Q: The target is an AAA family ATPase from Clostridium: MKIISVINYKGGVGKSTLVSNLGALLSEKYNKNVLLVDLDPQASLTFLLMSVDDWRKYYKNERTIRTWFNNSINSKKECDINEFITYDLKVNRILEERGKGSIALIPSHTDLYSIQIDLARNITGNKPRNTARSFMKCISKLNNGFKGIKDNKFDYILLDCQPSFDIITQSAVYSSDAFIIPTKLDYLSTIGVPTLQEHVNTLFNKIEYCIQEYEFKSYKTGRAKLLGVVGTMVKFRRNREVILNRQYRDQLQKQGIRVLNNSIKVCEREIDNDIQIPYVMKSGNLKNDELYKEFEGVLEEILYEL

The starting design is a 75-residue minibinder: MELSPQQQFIEFLANKMGGEKTEEEVIEFLKEHGESGQILLDLQEEIKGMNREEVFQVVSKKQEIVEKALEEVFS

In silico complex, binder last:
């Protein structure tokens, strides 16, 4: 089972669309069992896969990642994360009909912001060791939750993170084997990518210090690997756009940040709000479709680097 | 020679203009583009002397406005 975080500092880069389509390719093309976890209060991934009405009726109050976190924070017992996994998705029914893998989801909640505040407040202590223990307890919650999932239940877990480096995103990255950074390849979107990598490195330096200094033997060791930056919304209509794209790739690579060769060029195709099916699963002659090939190429690079 | 973040922004604008423009030529071009040009002029002035992280914070806070200004100037 591999856990991959999808993180950036900017919303609106097609992150949730990327996550849903990578999950769909893994399940349909490679016959994998995939868990998608929506950790963004905007719930964009959740609403790509289910209607708002179904979410409000069946999930909002008791069956989201917010409820799992809240129970974990305010209960003295570990809450079983398996109780928050749903297979009741249109995309999963289609996969079953096609005899393919599966997609499951842990939905998000718009009030996930309150969880970030509560987790941060729990990092307290009268001595450095006690502060370090409370920090490690807070950032380990997702990892400990995922330990409750049988090793062979899912081949991949994809974590769709909020566009910030808050305590929930830090917990997601700590729980992960790897992470990817979707971004537009322009000045405004790429200026923050080295800063994000630096913040990830600082996080792991702090974790390693806590474990080593205080001999915390029960915590996961090792760092999430940056698999690379994934270019999104990349336009190749003119030679100048190709040159600018190459310049930003070169700048990032000069700083030791891999940029994947494949990118998502999409276009502002509207997602049909009445159809909760990732683009790559739509019927027709998709294997000749340029966008399908872009998602496929991105996934193949991710799997190669993994 | 490594460019400052402000110099990188100027180079970005020069490339949008077709490439091989001096900073002075970029500034004069922006002056001719009304309110949207002024937004970009104000941004390049604000970020002078800032490091990459400081520029990231400024750009993130203003990104929608700056993106709209870019579209209007270079449409």
């Amino acid at each position: 089972m591999k856990i991959i975080s999808v993180i950036n500092y900017k919303g609106g880069v097609g992150k949730s669309t990327l996550v849903s389509n990578l999950g769909a390719l893994l399940s349909e093309k490679y016959n994998k069992n995939v868990l998608l976890v929506d950790l963004d209060p905007q719930a964009s991934l959740t609403f790509l896969l289910m209607s708002v009405d179904d979410w409000r009726k069946y999930y909002k109050n008791e069956r989201t990642i917010r409820t799992w976190f809240n129970n974990s924070i305010n209960s003295k017992k570990e809450c079983d994360i398996n109780e928050f996994i749903t297979y009741d998705l249109k995309v999963n029914r289609i996969l079953e009909e096609r005899g393919k893998g599966s997609i499951a989801l842990i939905p998000s909640h718009t009030d996930l912001y309150s969880i970030q505040i509560d987790l941060a407040r729990n990092i307290t202590g009268n001595k450095p060791r006690n502060t370090a223990r409370s920090f490690m307890k807070c950032i380990s919650k997702l990892n400990n939750g995922f330990k409750g999932i049988k090793d062979n239940k899912f081949d991949y877990i994809l974590l769709d993170c909020q566009p910030s480096f808050d305590i929930i995103t830090q917990s997601a990255v700590y729980s992960s084997d790897a992470f990817i950074i979707p971004t537009k390849l322009d000045y405004l979107s790429t200026i923050g990518v080295p800063t994000l990598q630096e913040h990830v490195n600082t996080l792991f330096n702090k974790i390693e210090y806590c474990i080593q200094e205080y001999e915390f033997k029960s915590y996961k060791t090792g760092r999430a690997k940056l698999l690379g930056v994934v270019g999104t919304m990349v336009k190749f209509r003119r030679n100048r756009e190709v040159i600018l794209n190459r310049q930003y790739r070169d700048q990032l690579q000069k700083q030791g940040i891999r940029v994947l060769n494949n990118s998502i060029k999409v276009c502002e195709r509207e997602i049909d709000n009445d159809i909760q099916i990732p683009y790559v699963m739509k019927s027709g002659n998709l294997k000749n479709d340029e966008l399908y090939k872009e998602f496929e190429g991105v996934l193949e690079e991710i799997l190669y680097e993994l | 020679m490594e460019l400052s973040p402000q110099q990188q922004f100027i180079e970005f604008l020069a490339n949008k203009m077709g490439g091989e423009k001096t900073e002075e030529e970029v500034i004069e071009f922006l002056k001719e583009h009304g309110e949207s040009g002024q937004i970009l002029l104000d941004l390049q002035e604000e970020i002078k002397g800032m490091n990459r992280e400081e520029v990231f914070q400024v750009v993130s806070k203003k990104q929608e406005i700056v993106e709209k200004a870019l579209e209007e100037v270079f449409s």

What is the site like?

A: Mostly helical. The target offers nonpolar surface at Y187, L188, I191, L244 and Y248, alongside polar and charged residues such as K10, D186, E198 and Q247. Every structure and binding effect discussed here is computed, not measured.

Q: Weaker or stronger: the binder with N15E+R52K, in helices 1 and 4?

A: Weaker, by prediction. Neither the start nor this variant docks convincingly, so there are no reliable contacts to explain why.

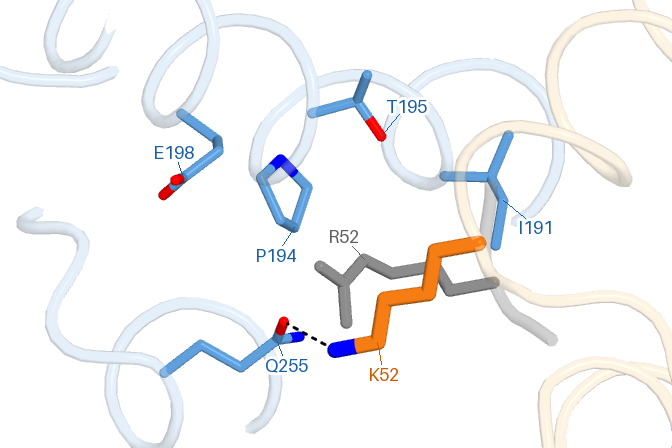
R52K, with the old side chain gray, the new one orange, and target residues including I191 and E198 blue. Here and below, any dashes link polar atoms that lie close in one sampled model; the description keeps to bonds found in a majority of the models.

Q: Rank Q8L+E64K, in the same helices, against the baseline. Which binds more strongly?

A: Neither; they look equivalent in the predictions, and the binder's placement stays uncertain.

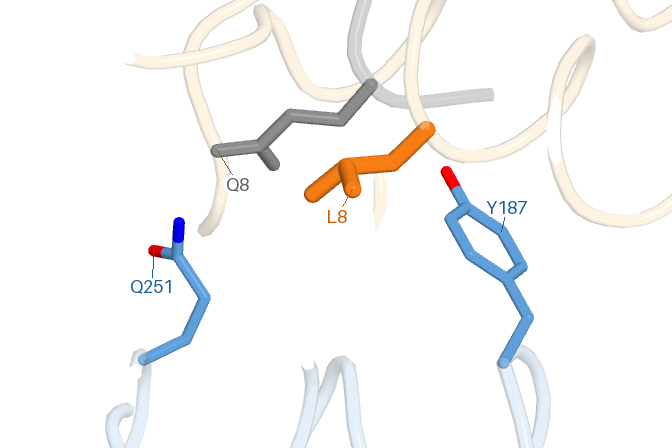
Q8L with target Y187 and Q251.

Q: Quick check on F56L+E67M, both in helix 4: gain, loss, or wash?

A: A predicted loss. An aromatic ring and a negative charge go together, and without a trustworthy complex neither can be blamed.

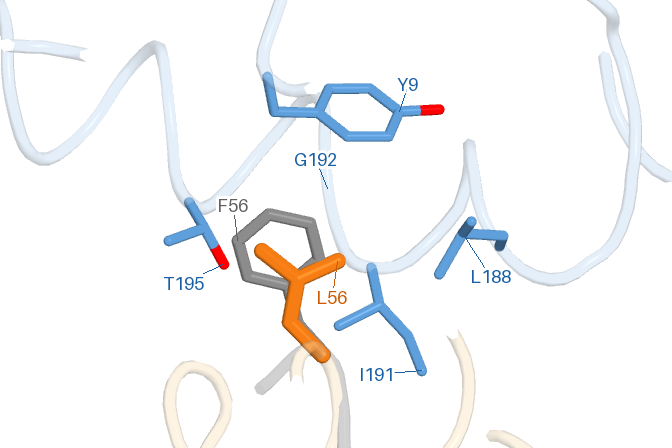
F56L with target Y9, L188 and I191.

Q: Does Q8F+L70Y, adding rings to helices 1 and 4, reduce affinity?

A: Yes, computed affinity decreases. No clear binding mode emerges to supply a reason.

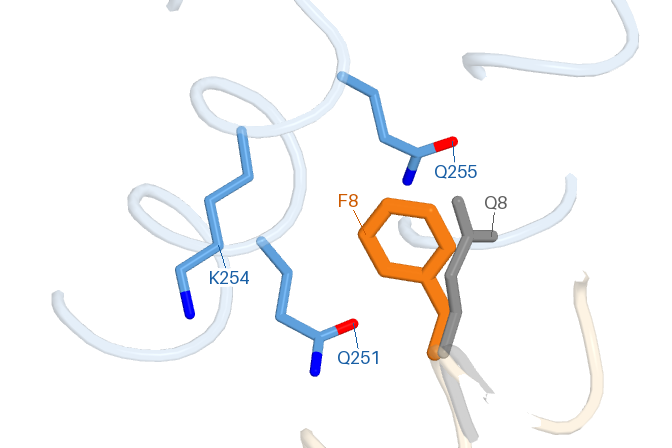
Q8F with target Q251, K254 and Q255, the old binder overlaid on the new pose.

Q: I'm worried that R52K+F56A, in helix 4, might hurt binding. Should I be?

A: Yes, binding is predicted to worsen, with docking still unresolved. Both variants carrying R52K fare worse, but neither isolates it.

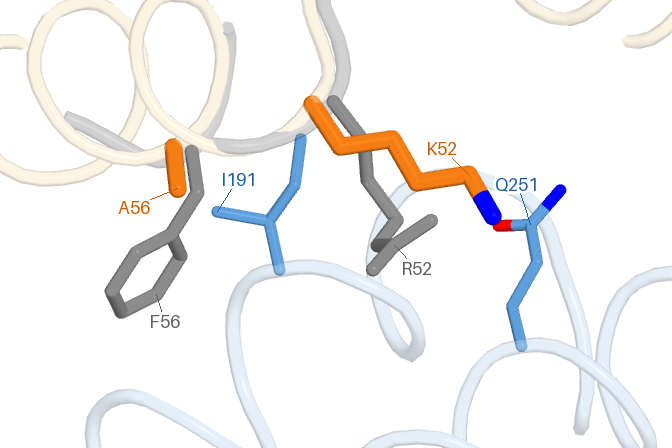
R52K+F56A with target I191 and Q251, the old binder overlaid on the new pose.

Q: What does R52N+Q63E, also in helix 4, do to the strength of the complex?

A: Nothing notable is predicted. The binder still lacks a definite position, and the start remains the baseline.

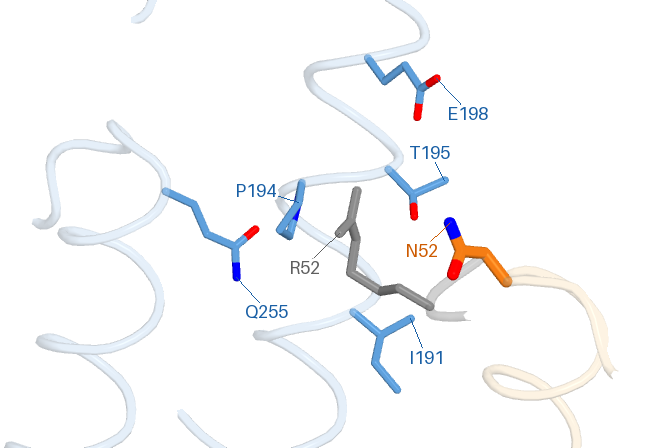
R52N with target I191, T195 and E198.

Q: Weaker or stronger: P5V+A14K+E20D, two mutations in helix 1 and one in a loop?

A: Far stronger, as modelled, and this becomes the baseline. The binder now has a defined position, yet none of the new residues consistently touches the target. The effect may be indirect, perhaps through helix shape or charge, and no single mutation can take the credit.

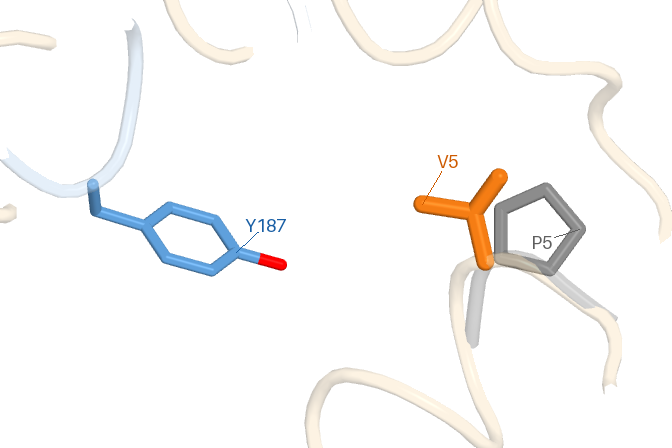
P5V with target Y187, the old binder overlaid on the new pose.

Q: In helix 4, F56 now rests against target Y9, L188, I191 and G192, while E71 sits near the like-charged target E241. How does F56P+E71H rank against the baseline?

A: The baseline is predicted to bind far more strongly. The variant has no reliable placement. Proline removes the ring and tends to break helices, which probably outweighs any relief of charge repulsion.

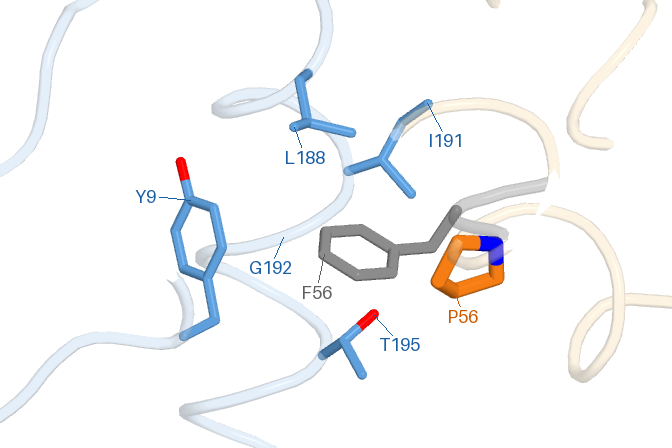
F56P with target Y9, L188 and I191, the variant overlaid on the earlier pose.

Q: R52 lies against target I191, P194 and T195. Q63 hydrogen-bonds to target K10 and D186 and touches L188. Is R52Q+Q63F a gain, loss, or wash?

A: A computed loss. Q52 bonds to the backbone of target I191 and touches P194, while F63 leans on target K10 and L188. The binder shifts: helix 1 gains contacts, but F12 leaves target Q247 and Y248, and F56 leaves L188. Phenylalanine cannot replace glutamine's hydrogen bonds, which may contribute.

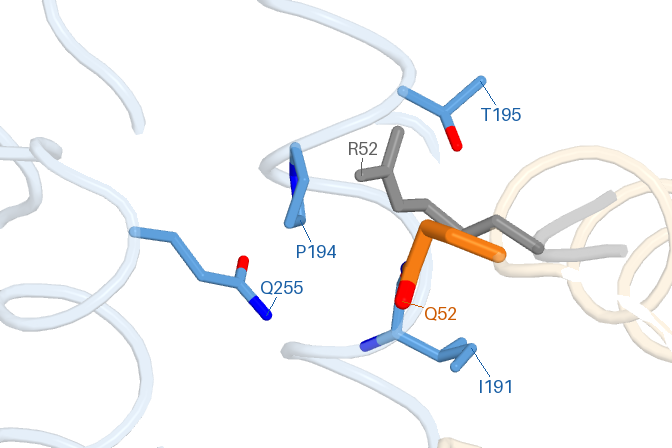
R52Q with target I191, P194 and T195.

Q: Binder F9, in helix 1, touches target Y187. E67 sits against target D186 and Y248, hydrogen-bonding to Y248 and the Y187 backbone. Does F9Y+E67L reduce affinity?

A: Yes, predicted affinity falls sharply, and the docking becomes uncertain. Leucine's side chain cannot accept those hydrogen bonds, a plausible cause, though the added hydroxyl on binder Y9 could also interfere.

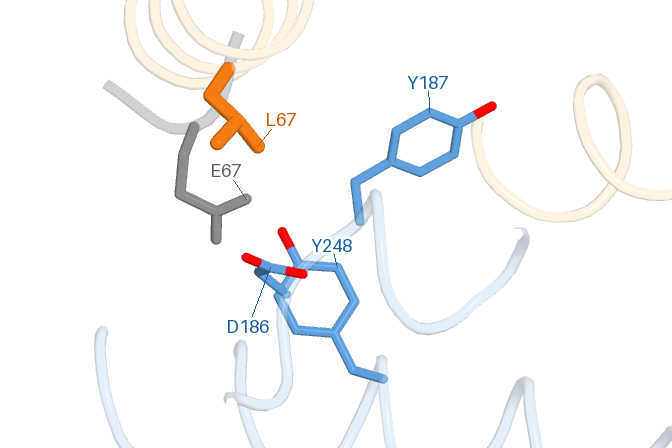
E67L with target D186, Y187 and Y248.

Q: R52W+E67N changes the arginine beside target I191 and the glutamate bonded to target Y187 and Y248. Should I worry?

A: Yes, binding is expected to worsen greatly, again with no dependable complex. Asparagine may be too short to reach glutamate's partners, and tryptophan may fit poorly where flexible arginine lies.

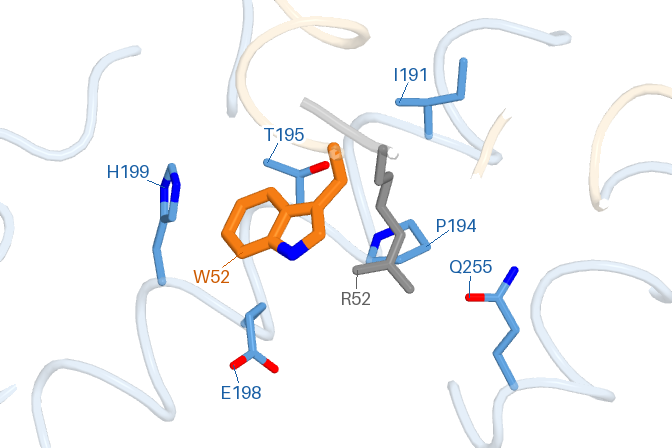
R52W with target I191, P194, T195 and E198.

Q: In helix 1, F12 contacts target L244, Q247 and Y248, and K16 grazes I243 and Q247. Binder L70 meets target Y187. What does F12K+K16L+L70N do to the complex?

A: Weakens it, by prediction. K12 touches target Y248 and Q251, and L16 settles against L244 and Q247. N70 only brushes the target, and R52 loses target I191. Making two hydrophobic contact residues polar probably costs more than L16 can return.

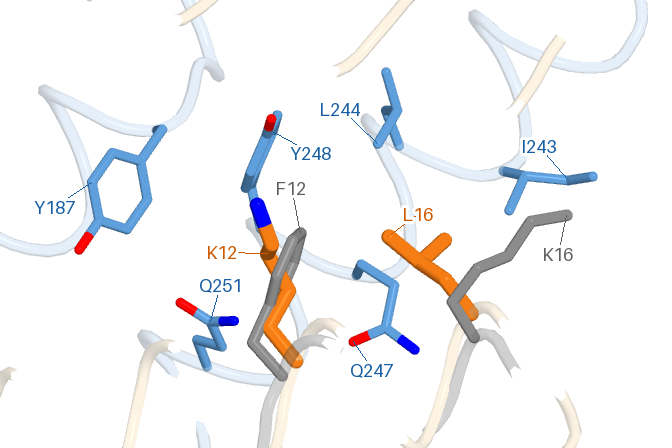
F12K+K16L with target L244, Q247, Y248 and Q251.

Q: K16 skims target I243 and Q247, and S60, in helix 4, touches target L188. Weaker or stronger with K16L+S60K?

A: Stronger, as computed, so both mutations join the baseline. L16 lies against target L244 and Q247, and K60 keeps the L188 contact. F12 also gains target Y187, and L70 gains L244. Leucine plausibly suits this nonpolar patch better than lysine, though S60K may share the credit.

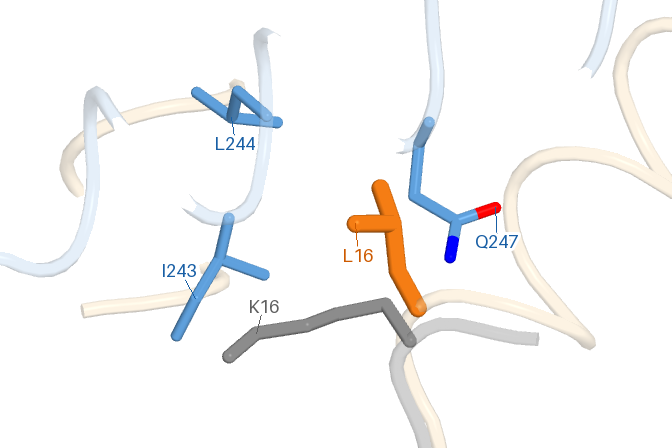
K16L with target I243, L244 and Q247.

Q: F12 now meets target Y187, Q247, Y248 and Q251, and F56 still covers target Y9, L188, I191 and G192. Which binds more strongly, F12E+F56I or the baseline?

A: The baseline, by prediction. E12 touches target Q251 and makes a backbone hydrogen bond to Q247, but leaves both tyrosines. I56 trades target Y9 for T195. Elsewhere V5 and K60 gain contacts, while R52, V59 and L70 lose some. Losing aromatic packing is a likely cause.

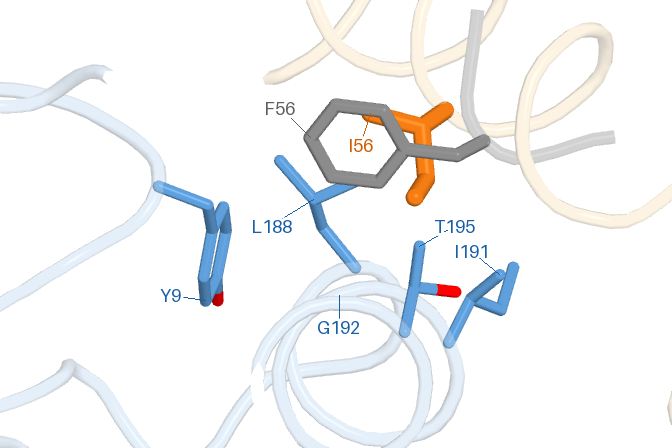
F56I with target Y9, L188, I191 and T195.

Q: V5 has no lasting target contact, while Q63 bonds to target K10 and D186 and touches L188. V5P+Q63N: gain, loss, or wash?

A: A predicted gain, and both are kept. P5 just reaches target Y187. N63 retains the D186 bond and L188 contact but loses target K10, and E53, E67 and E71 also shed contacts, so the interface does not readily explain the gain. The return to proline suggests that valine is not essential to the earlier improvement.

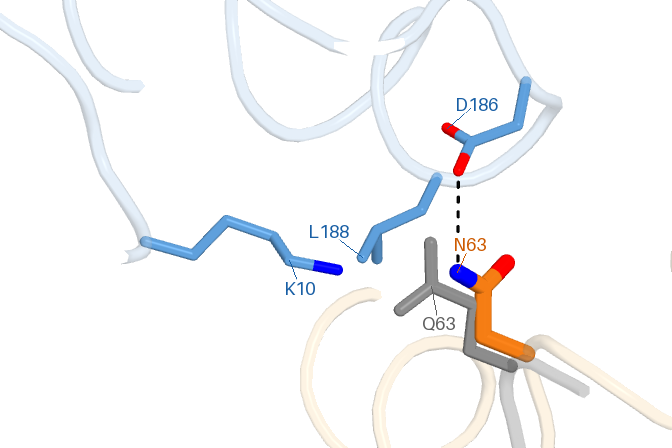
Q63N with target K10, D186 and L188.

Q: Which design is best overall?

A: That one, carrying A14K+K16L+E20D+S60K+Q63N. It is predicted to bind far better than the start, with a confidently modelled interface: MELSPQQQFIEFLKNLMGGDKTEEEVIEFLKEHGESGQILLDLQEEIKGMNREEVFQVVKKKNEIVEKALEEVFS

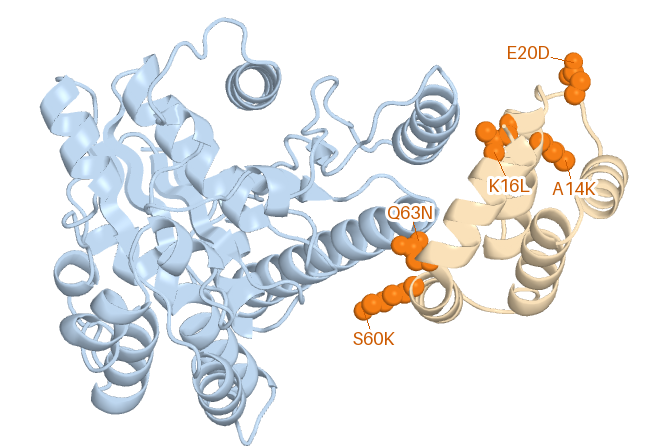
The final complex, with the target pale blue, the binder pale orange, and side chains that differ from the start as orange spheres.

Q: What does this target want from a binder?

A: The predictions favor a hydrophobic face built from helices 1 and 4. The binder's aromatic F9 and F12 meet target Y187, with F12 also reaching Y248. Aromatic F56 and aliphatic V59 cover target L188 and I191, and the leucines at 16 and 70 meet target L244.

Around that face, they favor polar partners: R52 forming a salt bridge with target E198, an amide at 63 bonding to target D186, and glutamate at 67 bonding to target Y248 and the Y187 backbone.

They argue against charged residues at 12, removing the ring at 56, proline within helix 4, a bulky ring at 63, and replacing E67. Each warning comes from combined mutations, so the individual costs remain inferences.